The starting design was a 91-residue minibinder set against a DUF2690 domain-containing protein from an unclassified Streptomyces. Every structure and binding effect described here was computed, and none was measured.

Target sequence: MRLICGIGPDTLTTYRTATGTHVELRYSPKCGASWARTWGTRIGDRVEVTAGGPTHGVRIGTEDDTETYVYTGMAAARPGSTVRACFRPASAEGERECVEARVAEAATTARPPSPT

Starting binder sequence: MKKEYKVSVEAYNDKEESPSLTYKVEAENKEDLYDELEKVAKKAAKEFKKKYPSSNKTLFLHIKFLSEDIEDLLDDDEKGEIPVGPLSSIN

Computed backbone of the complex, before any changes:
Amino acid sequence: MRLICGIGPDTLTTYRTATGTHVELRYSPKCGASWARTWGTRIGDRVEVTAGGPTHGVRIGTEDDTETYVYTGMAAARPGSTVRACFRPASAEGERECVEARVAEAATTARPPSPT
Amino acid sequence: MKKEYKVSVEAYNDKEESPSLTYKVEAENKEDLYDELEKVAKKAAKEFKKKYPSSNKTLFLHIKFLSEDIEDLLDDDEKGEIPVGPLSSIN
Repeated sequence: MRLICGIGPDTLTTYRTATGTHVELRYSPKCGASWARTWGTRIGDRVEVTAGGPTHGVRIGTEDDTETYVYTGMAAARPGSTVRACFRPASAEGERECVEARVAEAATTARPPSPT
Repeated sequence: MKKEYKVSVEAYNDKEESPSLTYKVEAENKEDLYDELEKVAKKAAKEFKKKYPSSNKTLFLHIKFLSEDIEDLLDDDEKGEIPVGPLSSIN
């Protein structure tokens, strides 16, 4: 089994904010964990992730951060969990934008009822 | 046809610049690379736990690729940094 959660993760959703920043929700089934990564940011921007437990965030603090991918910490997530990422722009006028994605359940629990 | 590549394992939290350790790995394909990355993540975690014993529960590790040709082994969405996990979860 792989130790590294970031090898072969699922991309749950990708979102582009009004300011042009990208926020991407990713999930590792092997680690039961989800995180966000962000790029195209400004200093002072924040991204947070949660899956119903503790929230993990990152604040863009340097110009180097604005030129690379930046990653939040990981939130524990299971099949069927809802994972949420929220972006808060550095500008006071900017609106907080949130996206959600649901971690897919196993096929036997997610399929619609069969007609009989 | 294994090649040698350079990677760094970086430890970070939300508050400051991340310390890092650089490693050389040899791989000929993606699965070899991932096996080697797991080994270096464990090595780096041991060093970070020793150097930063009070920060064990707050540090998160990721791997950065330093050799540009390492990405020839990877799909487009696998390039760049790889989140490893919390330092405390690595033994």

The binder sat along the target's N-terminal loop. From its first helix, Glu31, Asp35 and Glu38 formed salt bridges with the target's Arg2, while Tyr34 and Lys42 leaned on the same loop. Its fourth strand, from Glu81 to Val84, hydrogen-bonded to the backbone of the target's Cys5 and Gly6 and reached the target's Trp35, Tyr71 and Met74. Each round edited the current lead, initially this design.

Round one changed the binder's Glu31 to Arg and Ile82 to Thr. The glutamate had paired with the target's Arg2, and the isoleucine had rested on its Gly6. Predicted affinity decreased, and the variant had no reliable placement. Charge repulsion or lost nonpolar contact could each have been responsible.

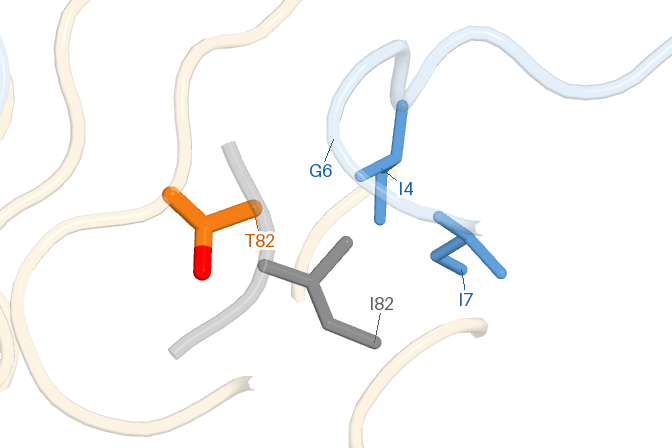
Ile82 to Thr near the target's Ile4, Gly6 and Ile7, with the old side chain gray, the new one orange and target residues blue. Here and below, any dashes link polar atoms that lie close in one sampled model; some don't hold up in repeat predictions, and the text doesn't count them.

Round two took Lys64 to Arg, at a third-strand position with no lasting target contact. The variant underperformed in silico. Its binding mode became uncertain, which the contacts did not explain.

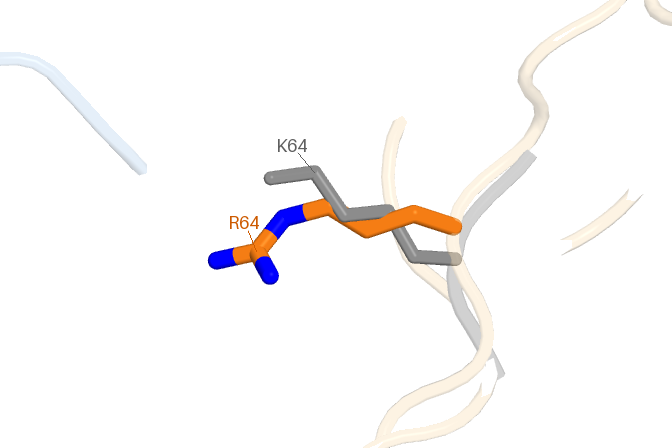
Lys64 to Arg, overlaid on the lead's pose, with no target residue near enough to draw.

Round three paired Glu81 to Phe with Ile82 to Asn. These fourth-strand neighbours had touched the target's Tyr71 and Gly6, respectively. The modelled interaction got weaker, with no dependable arrangement. A polar asparagine may have suited the Gly6 contact poorly, though the phenylalanine could also have been at fault.

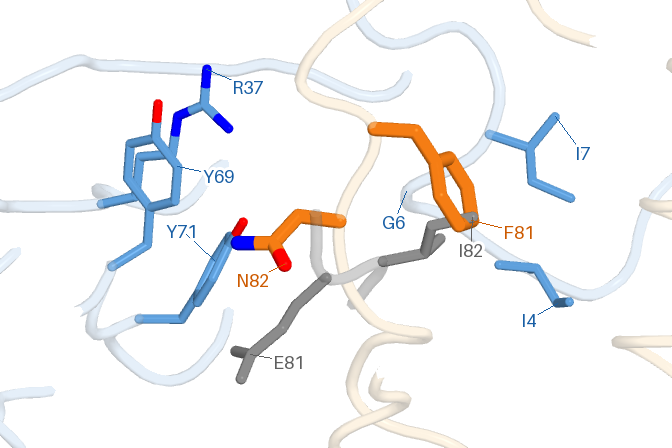
Glu81 to Phe and Ile82 to Asn, overlaid on the lead's pose, near the target's Gly6 and Tyr71.

In round four the edits were Pro86 to Ile and Ser89 to Ile. The proline had no persistent contact, and the serine, in a loop, only grazed the target's Leu3. The pair was predicted to be deleterious, and the pose was left unresolved. Losing proline's rigidity may have unsettled the strand's end.

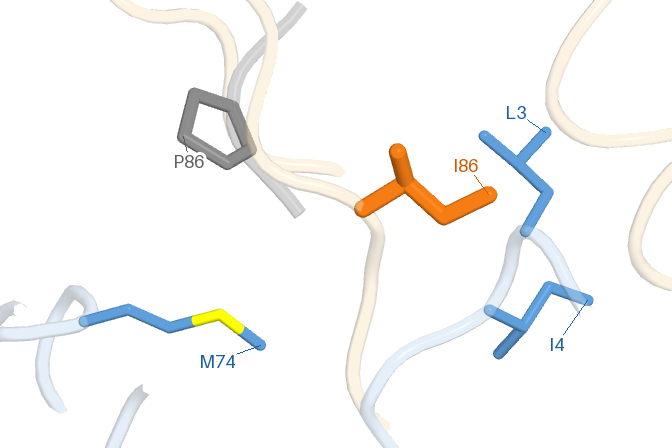
Pro86 to Ile, overlaid on the lead's pose, beside the target's Leu3, Ile4 and Met74.

Round five changed Tyr34 to Ile, replacing a helix residue that lay against the target's Arg2 and Ile7. This was predicted to be neutral and was not kept. Isoleucine retained only Ile7. The binder's Glu31 salt bridge was among the losses elsewhere, but its Glu78 reached the target's Ile7 and its Val84 reached Leu3, so gains and losses perhaps cancelled.

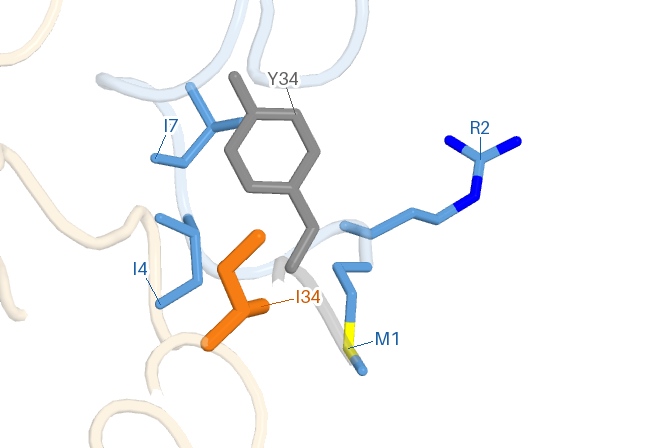
Tyr34 to Ile near the target's Arg2 and Ile7.

Round six brought Glu17 to Leu and Lys42 to Leu. The first, in a loop, had made no regular contact, while the second had lain against the target's Leu3. The variant underperformed in silico and could not be placed with confidence. Removing these charges may have disturbed the binder itself.

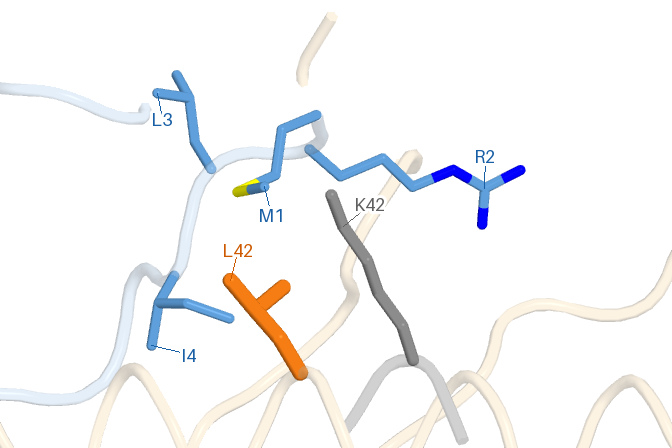
Lys42 to Leu beside the target's Arg2, Leu3 and Ile4.

Round seven combined Asp14 to Pro with Pro83 to Leu. The loop aspartate had brushed the target's Gly57. The proline had nestled against the target's Trp35, Tyr71 and Met74 and shared a backbone hydrogen bond with its Gly6. Predicted affinity fell, and no clear pose emerged. Disturbing so well-connected a proline was the likelier cause.

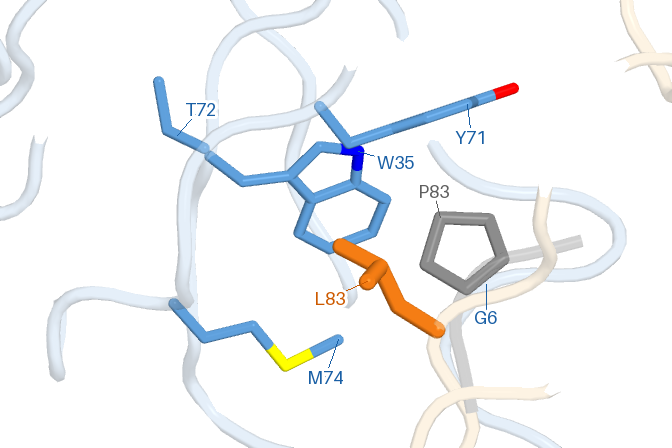
Pro83 to Leu among the target's Gly6, Trp35, Tyr71 and Met74.

Round eight introduced Asp77 to Met and Gly85 to Val. The loop aspartate had lightly touched the target's Arg26 and Arg37, and the strand glycine its Met74. The modelled interaction weakened and its geometry became doubtful. An acid near arginines may have been missed, or branched valine may have fitted awkwardly.

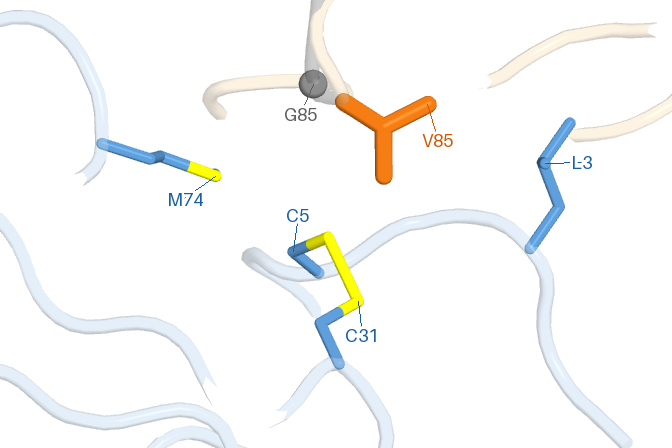
Gly85 to Val, overlaid on the lead's pose, near the target's Leu3, Cys5 and Met74.

Round nine tested Pro83 to Asp alone, at the site bordered by the target's Trp35, Tyr71 and Met74. It was predicted to be deleterious, with no settled binding mode. A carboxylate was probably a poor substitute for a compact ring in these largely nonpolar surroundings.

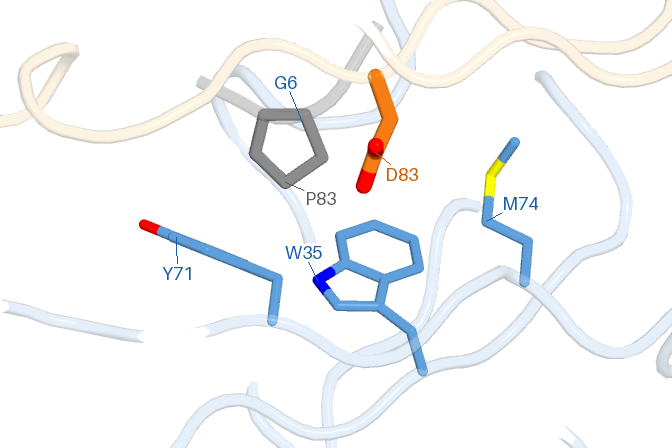
Pro83 to Asp among the target's Gly6, Trp35, Tyr71 and Met74.

Round ten changed Glu81 to Met. The glutamate had rested on the target's Tyr71 and hydrogen-bonded to it through the binder's backbone. The variant outperformed in silico and became the current lead. Methionine kept the packing without the hydrogen bond, while the binder's Phe60 gained the target's Gly73 and Pro83 packed against Gly6. A flexible, uncharged chain plausibly suited the aromatic ring better.

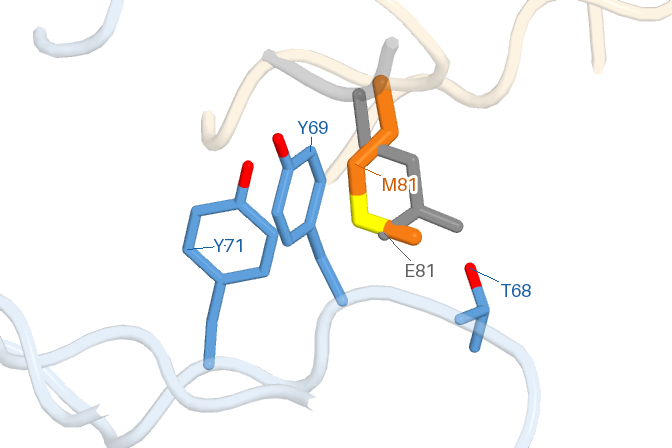
Glu81 to Met beside the target's Tyr69 and Tyr71.

Round eleven made Glu38 to Gln and Lys79 to Arg. The helix glutamate had lain along the target's Arg2, Leu3 and Ile4, hydrogen-bonding to the Leu3 backbone. The loop lysine had skimmed the target's Tyr69. Predicted affinity decreased, and the complex lacked a trustworthy pose. Losing negative charge near Arg2 was a possible, unisolated cause.

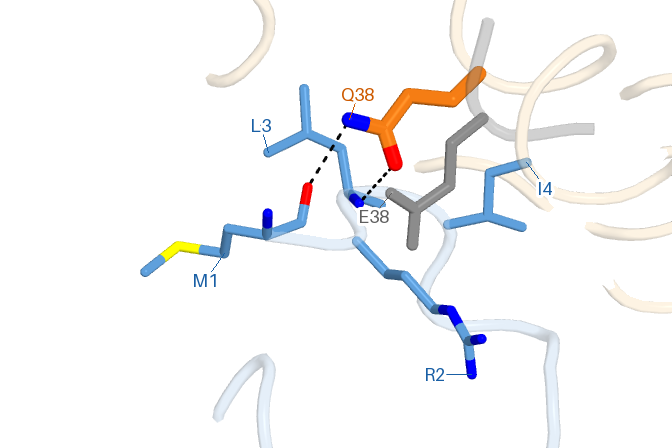
Glu38 to Gln beside the target's Arg2, Leu3 and Ile4.

Round twelve trimmed Val84 to Ala. Valine had pressed against the target's Ile4 and paired backbones with its Cys5. The modelled interaction got weaker, leaving the placement uncertain. Alanine offers less nonpolar surface and favors strands less, and both probably mattered.

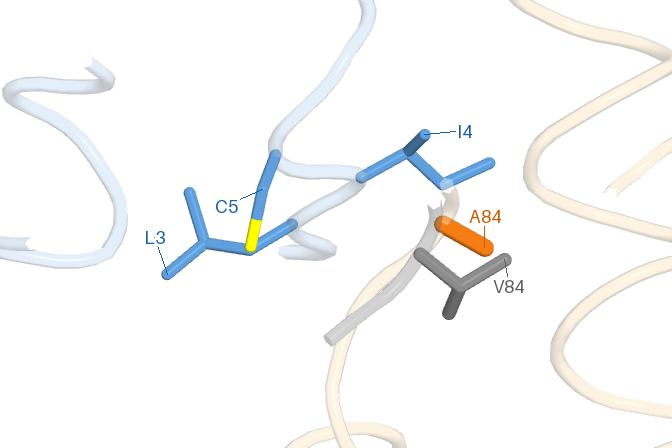
Val84 to Ala near the target's Leu3, Ile4 and Cys5.

Round thirteen joined Phe65 to Pro, in the third strand, with Ser89 to Leu. Neither old residue held a consistent target contact. Predicted affinity increased greatly, and both edits entered the current lead. Pro65 stayed off the interface, while Leu89 packed against the target's Cys31. The binder's Tyr12 and Glu31 gained hydrogen bonds to the target's Tyr71 and Arg2, although Phe60 and Glu38 shed some packing. Leucine may have supplied a nonpolar anchor, but proline may have contributed by reshaping the binder.

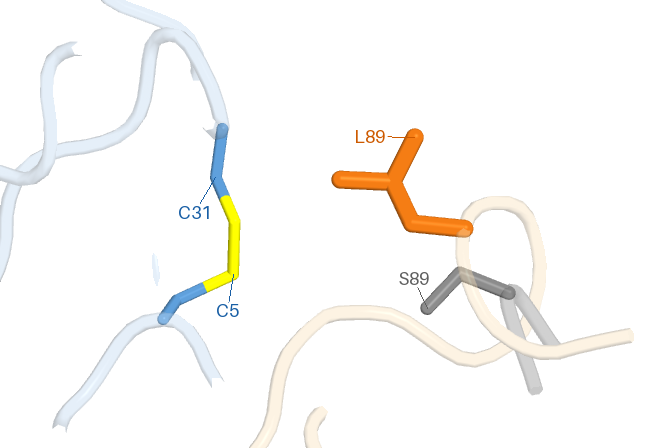
Ser89 to Leu beside the target's Cys5 and Cys31.

Round fourteen tried Val84 to Ala in this new background, where valine still engaged the target's Ile4 and Cys5. The variant underperformed badly in silico, again without a credible pose. The gains elsewhere apparently could not replace valine's support of the strand pairing.

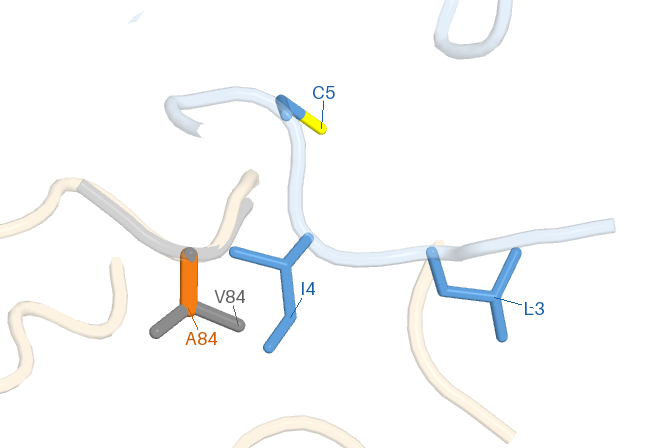
Val84 to Ala against the target's Leu3, Ile4 and Cys5.

Round fifteen made Glu38 to Asp and Asp77 to Gln. Glu38 by then only brushed the target's N-terminal loop, whereas Asp77 held the target's Arg37 through a salt bridge and a backbone hydrogen bond. The modelled interaction got much weaker. Asp38 formed a salt bridge with the target's Arg2 and engaged its Leu3, but Gln77 merely grazed Arg37, and the binder's Tyr12 lost its bond to the target's Tyr71. The broken Arg37 pairing seemed the likelier cost.

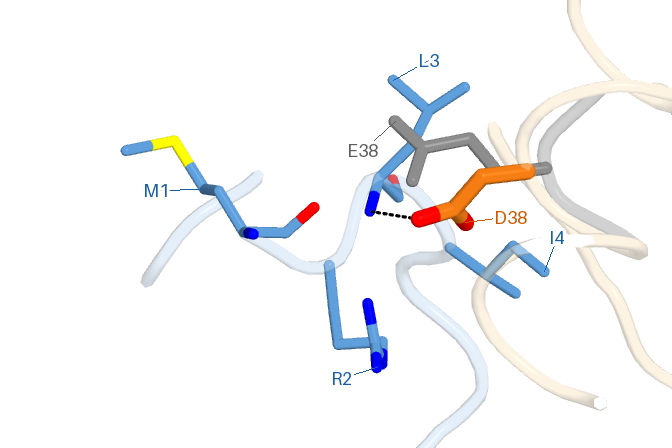
Glu38 to Asp beside the target's Arg2, Leu3 and Ile4.

Round sixteen changed Leu37 to Phe and Gly85 to Phe. The helix leucine had scarcely reached the target's Ile4, and the glycine its Cys5 and Met74. The pair was predicted to be beneficial and was carried forward. Phe37 remained marginal, but Phe85 lay against the target's Leu3. The binder's Asp14, Glu38 and Asn56 gained packing on the target's Gly57, Arg2 and His56, respectively, while Tyr12 and Lys15 lost contacts. Covering Leu3 plausibly helped, though neither edit was tested alone.

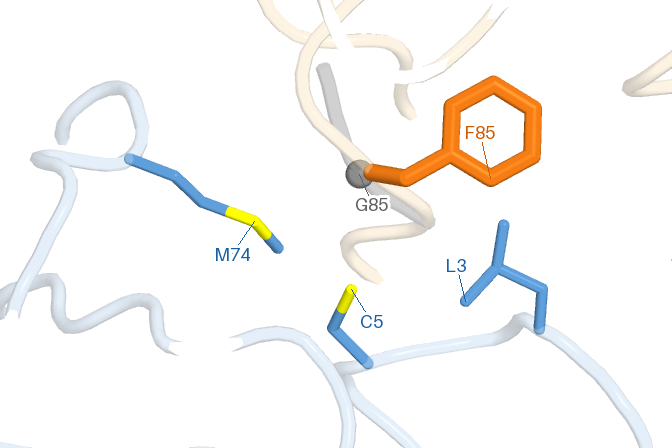
Gly85 to Phe near the target's Leu3, Cys5 and Met74.

Round seventeen altered the third strand with Thr58 to Val and Phe60 to Tyr. Threonine had rested on the target's Gly73 and Met74, hydrogen-bonding to the Met74 backbone, and phenylalanine had met the target's Tyr71. Predicted affinity dropped sharply, and no convincing pose remained. Valine lacks threonine's hydrogen-bonding hydroxyl, while tyrosine may have pushed one into a nonpolar contact.

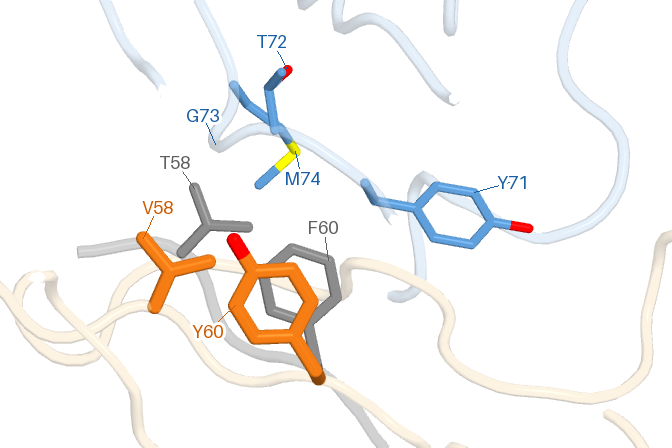
Thr58 to Val and Phe60 to Tyr near the target's Tyr71, Gly73 and Met74.

Round eighteen changed Pro83 to Ala, removing the ring that sat against the target's Gly6, Trp35 and Tyr71. This was predicted to be strongly deleterious, and the binder's position became unclear. With leucine, aspartate and alanine variants all faring worse, proline's shape and backbone restraint seemed to matter more than size alone.

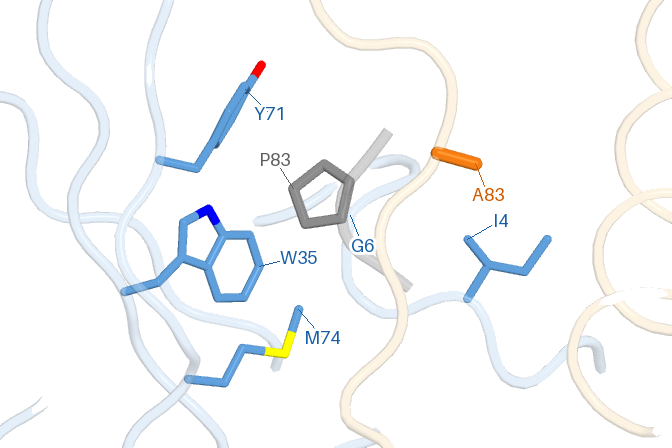
Pro83 to Ala, overlaid on the lead's pose, near the target's Gly6, Trp35 and Tyr71.

Round nineteen changed Lys15 to Thr, at a loop position then without a stable target contact. Predicted affinity was essentially unchanged, and the edit was not adopted. Threonine also stayed clear of the target, which probably explained the tolerance.

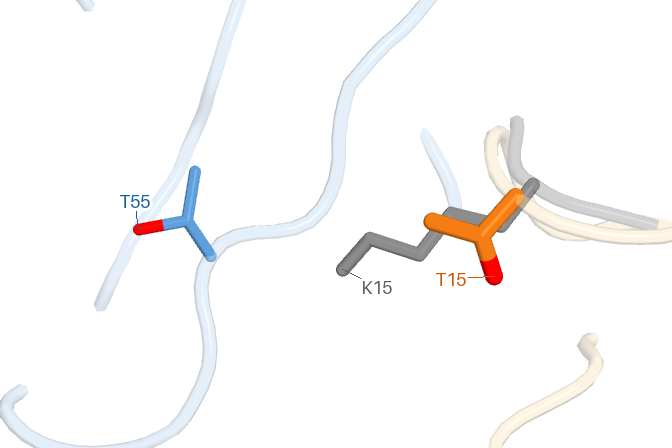
Lys15 to Thr near the target's Thr55.

The best design was therefore the lead from round sixteen, carrying Leu37 to Phe, Phe65 to Pro, Glu81 to Met, Gly85 to Phe and Ser89 to Leu. It far outperformed the start in silico, with a confidently modelled interface.

Final binder sequence: MKKEYKVSVEAYNDKEESPSLTYKVEAENKEDLYDEFEKVAKKAAKEFKKKYPSSNKTLFLHIKPLSEDIEDLLDDDEKGMIPVFPLSLIN

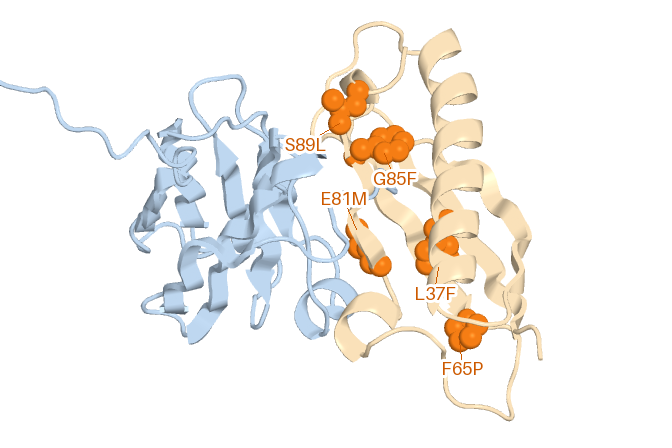
The whole final complex, with the target pale blue, the binder pale orange and side chains differing from the start as orange spheres.

For this target, the predictions favored a nonpolar strand paired with the backbone of its Cys5 and Gly6. The binder's Pro83, against the target's Trp35 and Tyr71, and Val84, against its Ile4, had the clearest support, alongside Met81 on its Tyr71. Paired edits gave more tentative support to Ile82 on the target's Gly6, Phe85 on its Leu3 and Leu89 on its Cys31.

Around that strand, the predictions favored acids at binder positions 31, 35 and 38 facing the target's Arg2, and at 77 facing its Arg37. They also favored keeping the binder's Thr58 by the target's Met74 backbone and Phe60 by its Tyr71. They argued against replacing Pro83 or shrinking Val84 and, less certainly, against making position 82 polar or removing the acids that faced the target's arginines.